Biochemist: A phenylalanine in a glycine-rich loop marks this site on the lasso peptide biosynthesis B2 protein from Betaproteobacteria. Our starting binder is a helical minibinder of 64 residues.

Target: MGSWRKLAGLSWADRRLLARAAVMLAHVKLALPSTAFRAKRDRAAIARDPARVAEELDRAAAVARVVAVAAARVPFRVSCLHRSVVLWRLLSAERIECELELGARTGAGPFEAHAWVECHGVAIGEDPRQLGRYRRFGRSVVPTHGSSRAPGAEARHPT

Starting binder: MIEFFLKLIKEKLGKEAAKKLQKKARKALKKVGKDEDEDDEEYALFILFYFAMELQEEIRRRRR

Computed backbone of the complex, before any changes:
Amino acid sequence: MGSWRKLAGLSWADRRLLARAAVMLAHVKLALPSTAFRAKRDRAAIARDPARVAEELDRAAAVARVVAVAAARVPFRVSCLHRSVVLWRLLSAERIECELELGARTGAGPFEAHAWVECHGVAIGEDPRQLGRYRRFGRSVVPTHGSSRAPGAEARHPT
Amino acid sequence: MIEFFLKLIKEKLGKEAAKKLQKKARKALKKVGKDEDEDDEEYALFILFYFAMELQEEIRRRRR
Repeated sequence: MGSWRKLAGLSWADRRLLARAAVMLAHVKLALPSTAFRAKRDRAAIARDPARVAEELDRAAAVARVVAVAAARVPFRVSCLHRSVVLWRLLSAERIECELELGARTGAGPFEAHAWVECHGVAIGEDPRQLGRYRRFGRSVVPTHGSSRAPGAEARHPT
Repeated sequence: MIEFFLKLIKEKLGKEAAKKLQKKARKALKKVGKDEDEDDEEYALFILFYFAMELQEEIRRRRR
């Protein structure tokens, strides 16, 4: 109720996006374990123009902020998995190349599973230093034969 | 990777938690009719991950 005034400052496009994000959060919350959620990774060949990459990263960050606002406003609990699935689907709908990443904390400490979205190799809305604690499941699960990403190498490249 | 994730769950949360989550994931996969494709393995991992996240959130709630 009190947050309606903040929402009135958004553009009409941002208001529609916020509404879509909220609806998607509800849908994902209710349907995730039982749907053909499996991402069809519709990988249209995407040109790697550096200027377009920068624009897509900026857009991805903006969409991620809207998803975060929606997640704070819905009347049910959402996890990082729910937020990441919604972000991923919204960016895919805008034809922005992105991947849903799943990972779990290894080493010392309590169990922690984390999900996030990467666009052009950049984690959206995440502190890169915090992501180093997670072993990623995504692409190494699917392409197990001849994969160049060894589990022990994940800490050497990203900071 | 399913075996790695199950091993990690077993190590951090115990054998009973790992068995429970594995059973939940298998049951959910059976209802969808997917079993032993590589696409099925990726989906199986996602479903296991989903239930692990639910358990993680439950544990965080109870830590009062």

Structural biologist: All the structures and outcomes here come from computation, with nothing measured at the bench.

Biochemist: What happens with binder leucine 8 to alanine and arginine 61 to glutamate?

Structural biologist: They are expected to reduce affinity sharply, so the starting design stays. Leu8, in the first helix, only grazes target Ala104, Arg105 and Phe111, while Arg61, in the third, lies near the like-charged target Arg77. Glutamate looks attractive there, but the variant has no reliable placement to explain the loss.

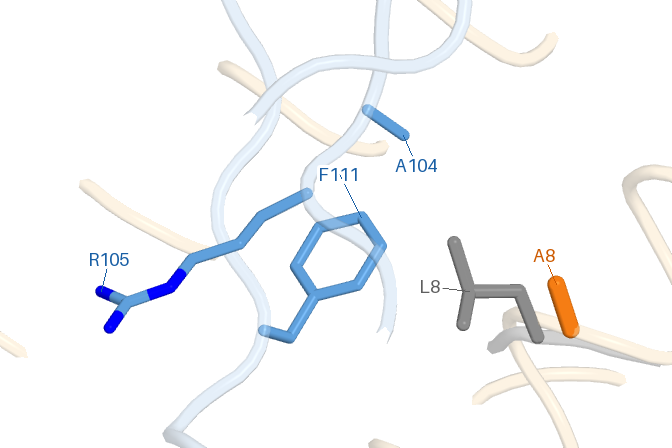
Leucine 8 to alanine, overlaid on the earlier pose beside target Ala104, Arg105 and Phe111, with the old side chain gray, the new orange and the target blue. Only one of the repeated predictions is pictured each time, with dashes for its possible hydrogen bonds; the text counts only contacts that most of the models share.

Biochemist: And valine 32 to leucine with arginine 64 to glutamine?

Structural biologist: This pair is expected to enhance affinity and becomes the best design so far. The contacts don't show why. Binder residue 32, in the second helix, brushes target Ser34 either way, and residue 64 has no lasting partner.

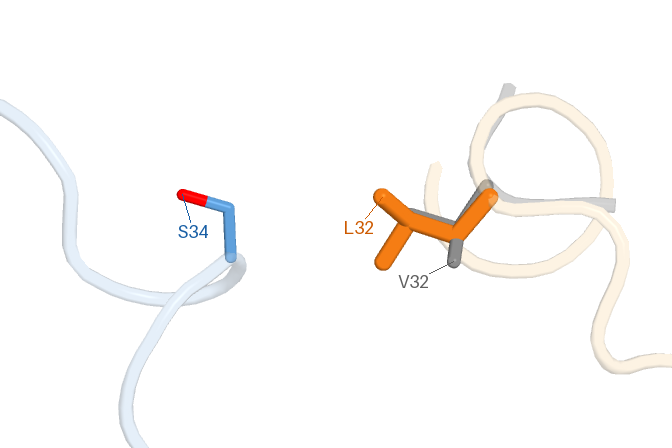
Valine 32 to leucine beside target Ser34.

Biochemist: What about leucine 45 to isoleucine, methionine 53 to leucine and glutamate 57 to aspartate?

Structural biologist: A large reduction in affinity is expected, although these third-helix edits look mild. Ile45 still meets target Phe137, and Leu53 keeps target Cys80, Leu81 and Ala113. Asp57 trades packing against target Ser79 for a salt bridge to target Arg77. Nothing there accounts for the drop.

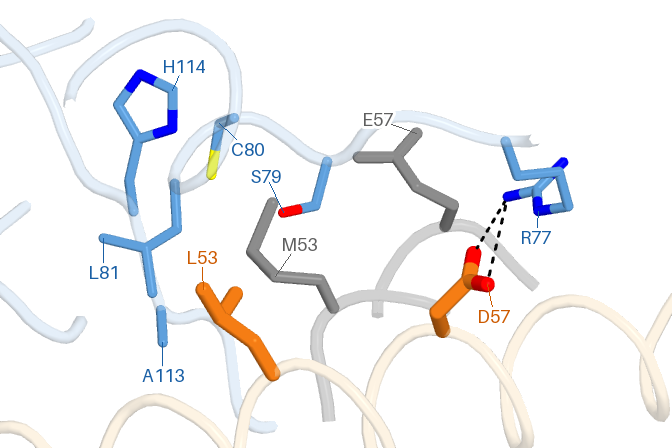
Methionine 53 to leucine and glutamate 57 to aspartate, with target Arg77, Ser79, Cys80, Leu81 and Ala113.

Biochemist: Suppose we take glutamate 42 to aspartate, alanine 52 to valine and arginine 61 to leucine?

Structural biologist: That is expected to reduce affinity. Residue 42 stays marginal, and Leu61 replaces charge repulsion with packing against target Arg77. Val52 still meets target Phe111, but binder Ile9 loses that ring and binder Phe5 loses target Ala104. Extra bulk at 52 may disturb the first helix's fit, even though Leu8 gains contacts.

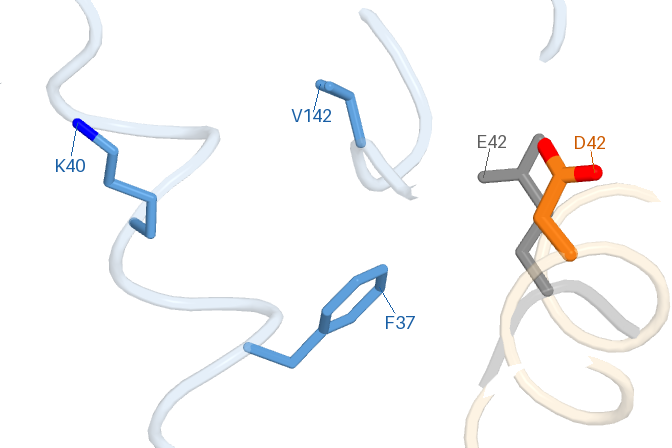
Glutamate 42 to aspartate near target Phe37, Lys40 and Val142.

Biochemist: How about lysine 12 to glutamine, aspartate 37 to asparagine and phenylalanine 49 to isoleucine?

Structural biologist: Affinity is expected to fall steeply, and the complex cannot be modelled with confidence. Binder Asp37 has no stable contact to lose. Lys12, however, hydrogen-bonds to the backbone of target Gly107 and Gly109, and Phe49 fills a largely hydrophobic patch including target Leu81, Leu102, Ala113 and Phe137. Shortening either could plausibly remove an anchor.

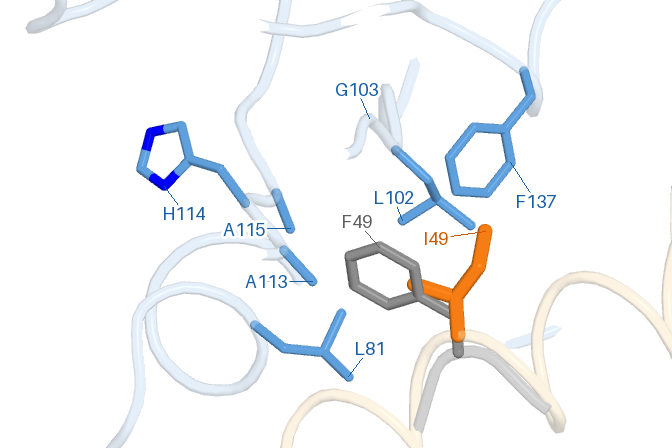
Phenylalanine 49 to isoleucine, overlaid on the earlier pose among target Leu81, Leu102, Ala113, His114, Ala115 and Phe137.

Biochemist: And aspartate 39 to glutamate with glutamate 42 to aspartate?

Structural biologist: Affinity is expected to stay about the same, so neither is kept. Glu39 gives up the salt bridge Asp39 makes with target Arg41, and residue 42 shifts from skimming target Phe37 to skimming target Val141. This end of the third helix seems forgiving.

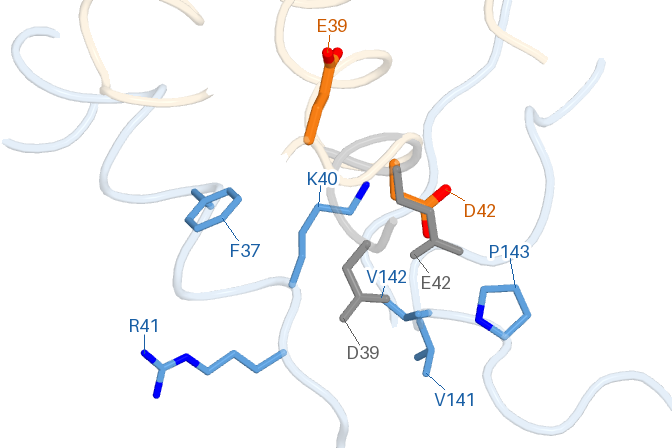
Aspartate 39 to glutamate and glutamate 42 to aspartate near target Phe37, Arg41 and Val141.

Biochemist: What do leucine 8 to phenylalanine and tyrosine 50 to phenylalanine do?

Structural biologist: They are expected to reduce affinity greatly. Phe8 reaches target Thr106 and Phe111, but binder Phe4 and Phe5 lose target Thr106 and Ala104, respectively. Phe50 keeps target Leu32 and Leu81 while exchanging Pro33 for Val28 and His82. A ring at 8 may crowd its neighbors, or the missing hydroxyl may let residue 50 settle differently.

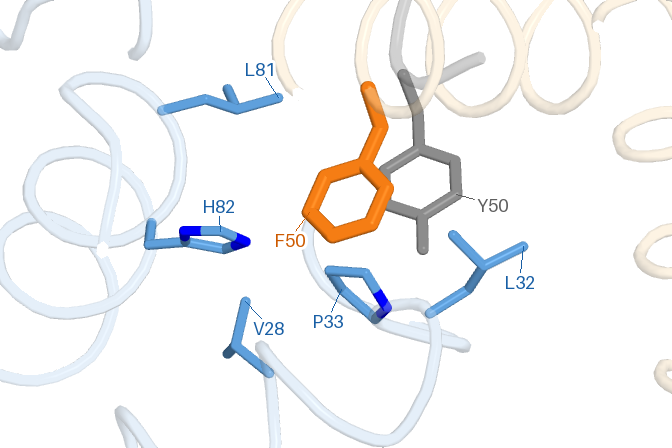
Tyrosine 50 to phenylalanine with target Val28, Leu32, Pro33, Leu81 and His82.

Biochemist: Tyrosine 43 to arginine, together with alanine 52 to leucine?

Structural biologist: Expect much lower affinity. Tyr43 hydrogen-bonds to the backbone of target Pro33 and rests against target Phe37, whereas Arg43 finds no steady partner. Leu52 adds target Ala113, but binder Phe5 loses target Ala104 and Phe111. As with valine, bulk at 52 may intrude on the first helix.

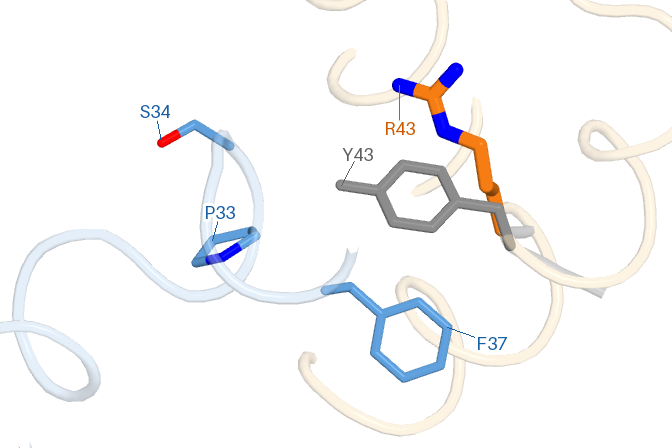
Tyrosine 43 to arginine near target Pro33, Ser34 and Phe37.

Biochemist: What of leucine 13 to tyrosine and arginine 61 to glutamine?

Structural biologist: The expected reduction in affinity is large, and no trustworthy pose emerges. Leu13 lies against target Phe111, where a bigger, polar ring may fit poorly. Once again, removing the positive charge near target Arg77 fails to rescue a variant.

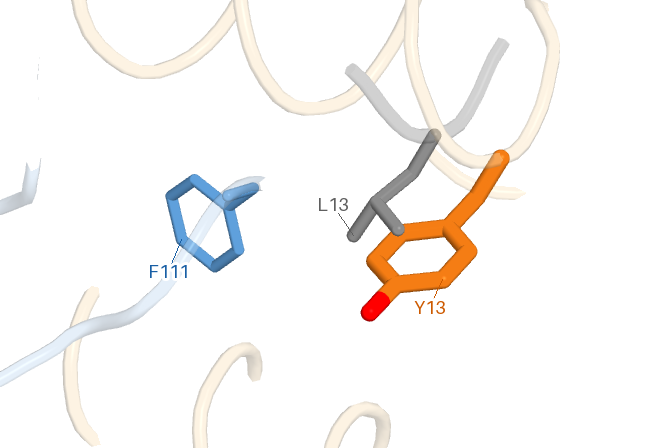
Leucine 13 to tyrosine beside target Phe111.

Biochemist: And phenylalanine 4 to glutamate with isoleucine 9 to valine?

Structural biologist: Little change in affinity is expected, and the best design so far stands. Glu4 replaces packing against target Thr106, Arg135 and Phe137 with a salt bridge to Arg135. Val9 still reaches target Phe111. Binder Leu8 gains contacts while Phe49 loses some, so the effects may cancel.

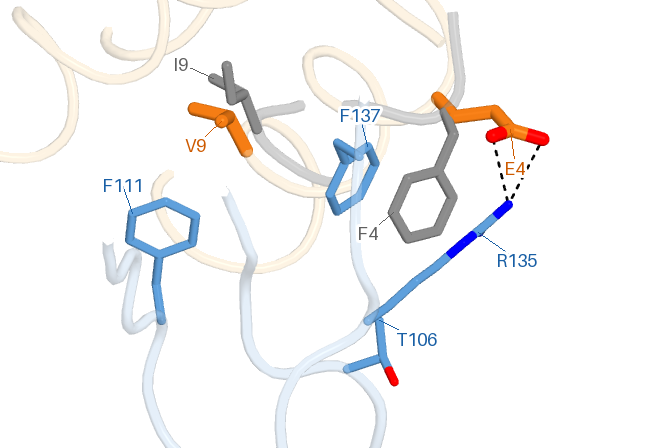
Phenylalanine 4 to glutamate and isoleucine 9 to valine, with target Thr106, Phe111, Arg135 and Phe137.

Biochemist: How do aspartate 35 to glutamate and tyrosine 43 to proline fare?

Structural biologist: They are expected to leave affinity roughly unchanged and aren't carried forward. Binder loop residue 35 stays out of steady contact. Pro43 loses the hydrogen bond but, unlike arginine, keeps packing against target Phe37. That suggests the nonpolar contact matters more, and proline is often tolerated near the start of a helix.

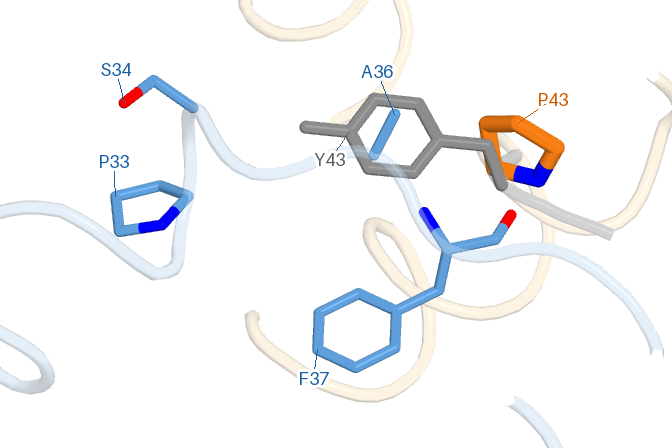
Tyrosine 43 to proline near target Pro33, Ser34, Ala36 and Phe37.

Biochemist: What about glutamate 42 to aspartate with glutamine 56 to arginine?

Structural biologist: Together they are expected to reduce affinity severely. Gln56 hydrogen-bonds to the backbone of target Ala113, in a strand. Arg56 loses that bond and leans on target Phe111, forming no salt bridge with nearby target Glu112. Since Asp42 also appears in a neutral variant, residue 56 is the likelier cause.

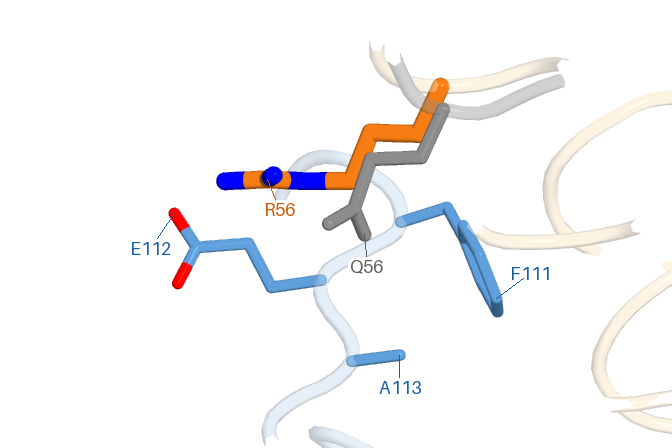
Glutamine 56 to arginine with target Phe111, Glu112 and Ala113.

Biochemist: Take phenylalanine 4 to glutamate, leucine 8 to isoleucine and methionine 53 to valine. What then?

Structural biologist: These are expected to enhance affinity, and all three enter the best design so far. Glu4 pairs with target Arg135 and touches target Phe137. Where leucine made glancing contact, Ile8 nestles against target Ala104, Thr106, Phe111 and Phe137. Val53 gives up methionine's packing and just skims target Ser79 and Ala113. Isoleucine's branched shape may suit this hollow, though no variant isolates it.

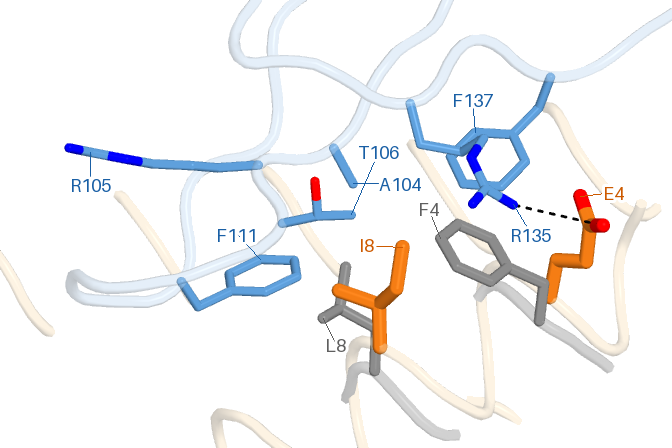
Leucine 8 to isoleucine and phenylalanine 4 to glutamate, with target Ala104, Thr106, Phe111, Arg135 and Phe137.

Biochemist: And alanine 28 to glutamine with leucine 45 to phenylalanine?

Structural biologist: Enhanced affinity is expected, making this the best design so far. Gln28 reaches from the second helix to target Pro33, where alanine makes no lasting contact. Phe45 keeps target Phe137 and extends to target Leu102, although binder Phe46 loses target Leu100. Either longer side chain could help by covering more nonpolar surface.

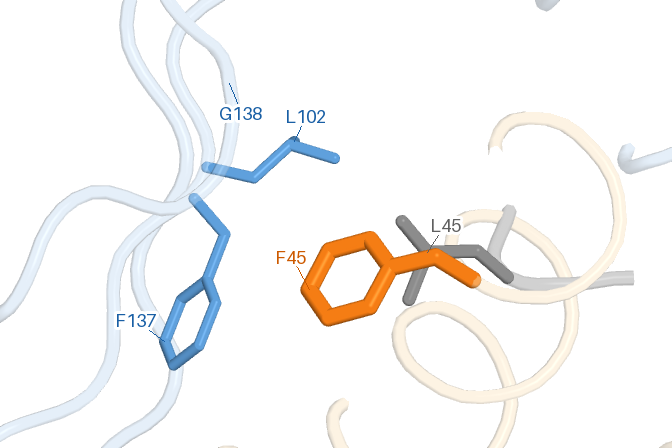
Leucine 45 to phenylalanine with target Leu102, Phe137 and Gly138.

Biochemist: What happens with isoleucine 9 to tryptophan and alanine 52 to methionine?

Structural biologist: They are expected to reduce affinity drastically, leaving no dependable model of the complex. Both original side chains press against target Phe111, so enlarging them together probably overfills the space around it.

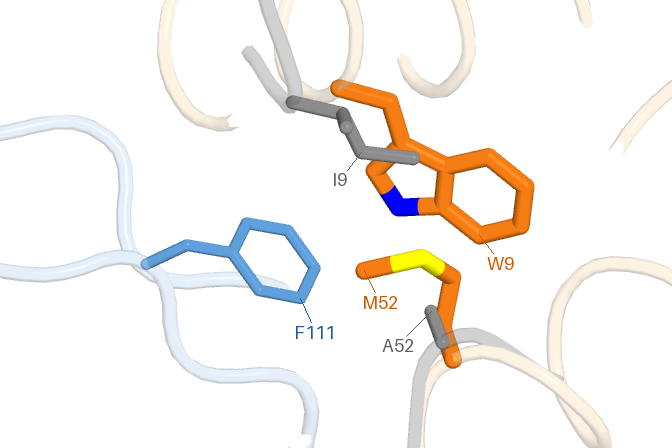
Isoleucine 9 to tryptophan and alanine 52 to methionine beside target Phe111.

Biochemist: And leucine 13 to phenylalanine with arginine 60 to lysine?

Structural biologist: The pair is expected to reduce affinity. Phe13 still contacts target Phe111, but Lys60 loses arginine's salt bridge to target Glu112, and binder Ile8 slips off target Ala104. The shorter cation or the bulkier ring could be responsible, despite new hydrogen bonds elsewhere.

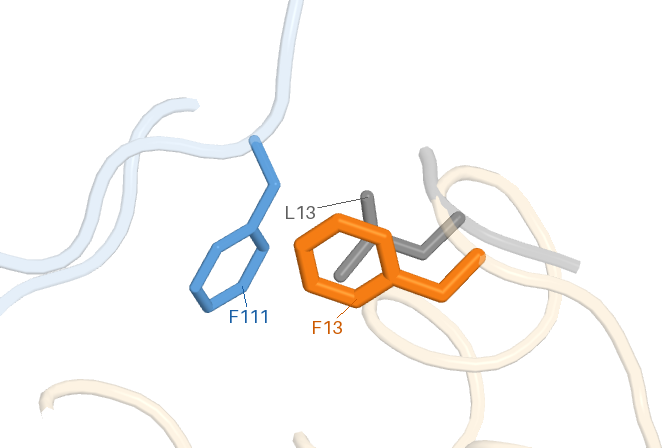
Leucine 13 to phenylalanine beside target Phe111.

Biochemist: Which design comes out best overall?

Structural biologist: The one carrying Glu4, Ile8, Gln28, Leu32, Phe45, Val53 and Gln64. Its interface is modelled confidently, and its predicted affinity is far above that of the start.

Final binder: MIEEFLKIIKEKLGKEAAKKLQKKARKQLKKLGKDEDEDDEEYAFFILFYFAVELQEEIRRRRQ

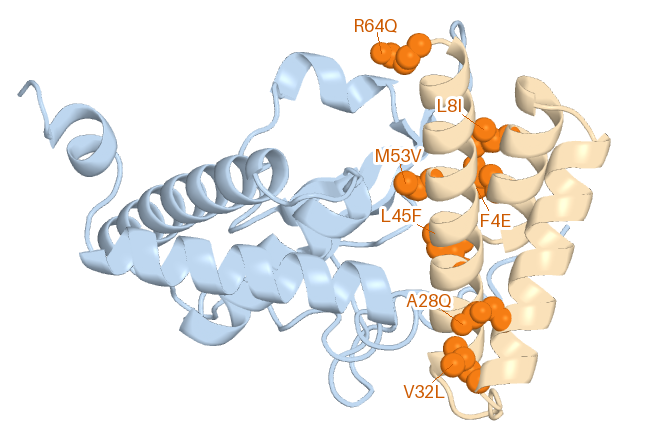
The whole final complex, with the target pale blue, the binder pale orange and the side chains that differ from the start as orange spheres.

Biochemist: So what does this target want from a binder?

Structural biologist: The predictions favor a snug hydrophobic collar around target Phe111, built from binder Phe5, Ile8, Ile9, Leu13 and a small Ala52. They favor aromatic rings at binder positions 45, 46, 49 and 50, covering the surface formed by target Leu32, Leu81, Leu102 and Phe137, with some packing from position 43 against target Phe37.

Around that core, they favor binder Lys12 and Gln56 for hydrogen bonds to the target backbone, and binder Arg60 opposite target Glu112. Binder Glu4 suits target Arg135, though phenylalanine seems comparable.

Because the edits come in groups, the warnings are inferences. Avoid enlarging binder residue 52, putting rings at 8, 9 or 13, shrinking 8 or 49, or replacing Lys12, Gln56 or Arg60. Nor should an awkward-looking charge be assumed to need fixing, since every variant that replaces binder Arg61 has lower predicted affinity.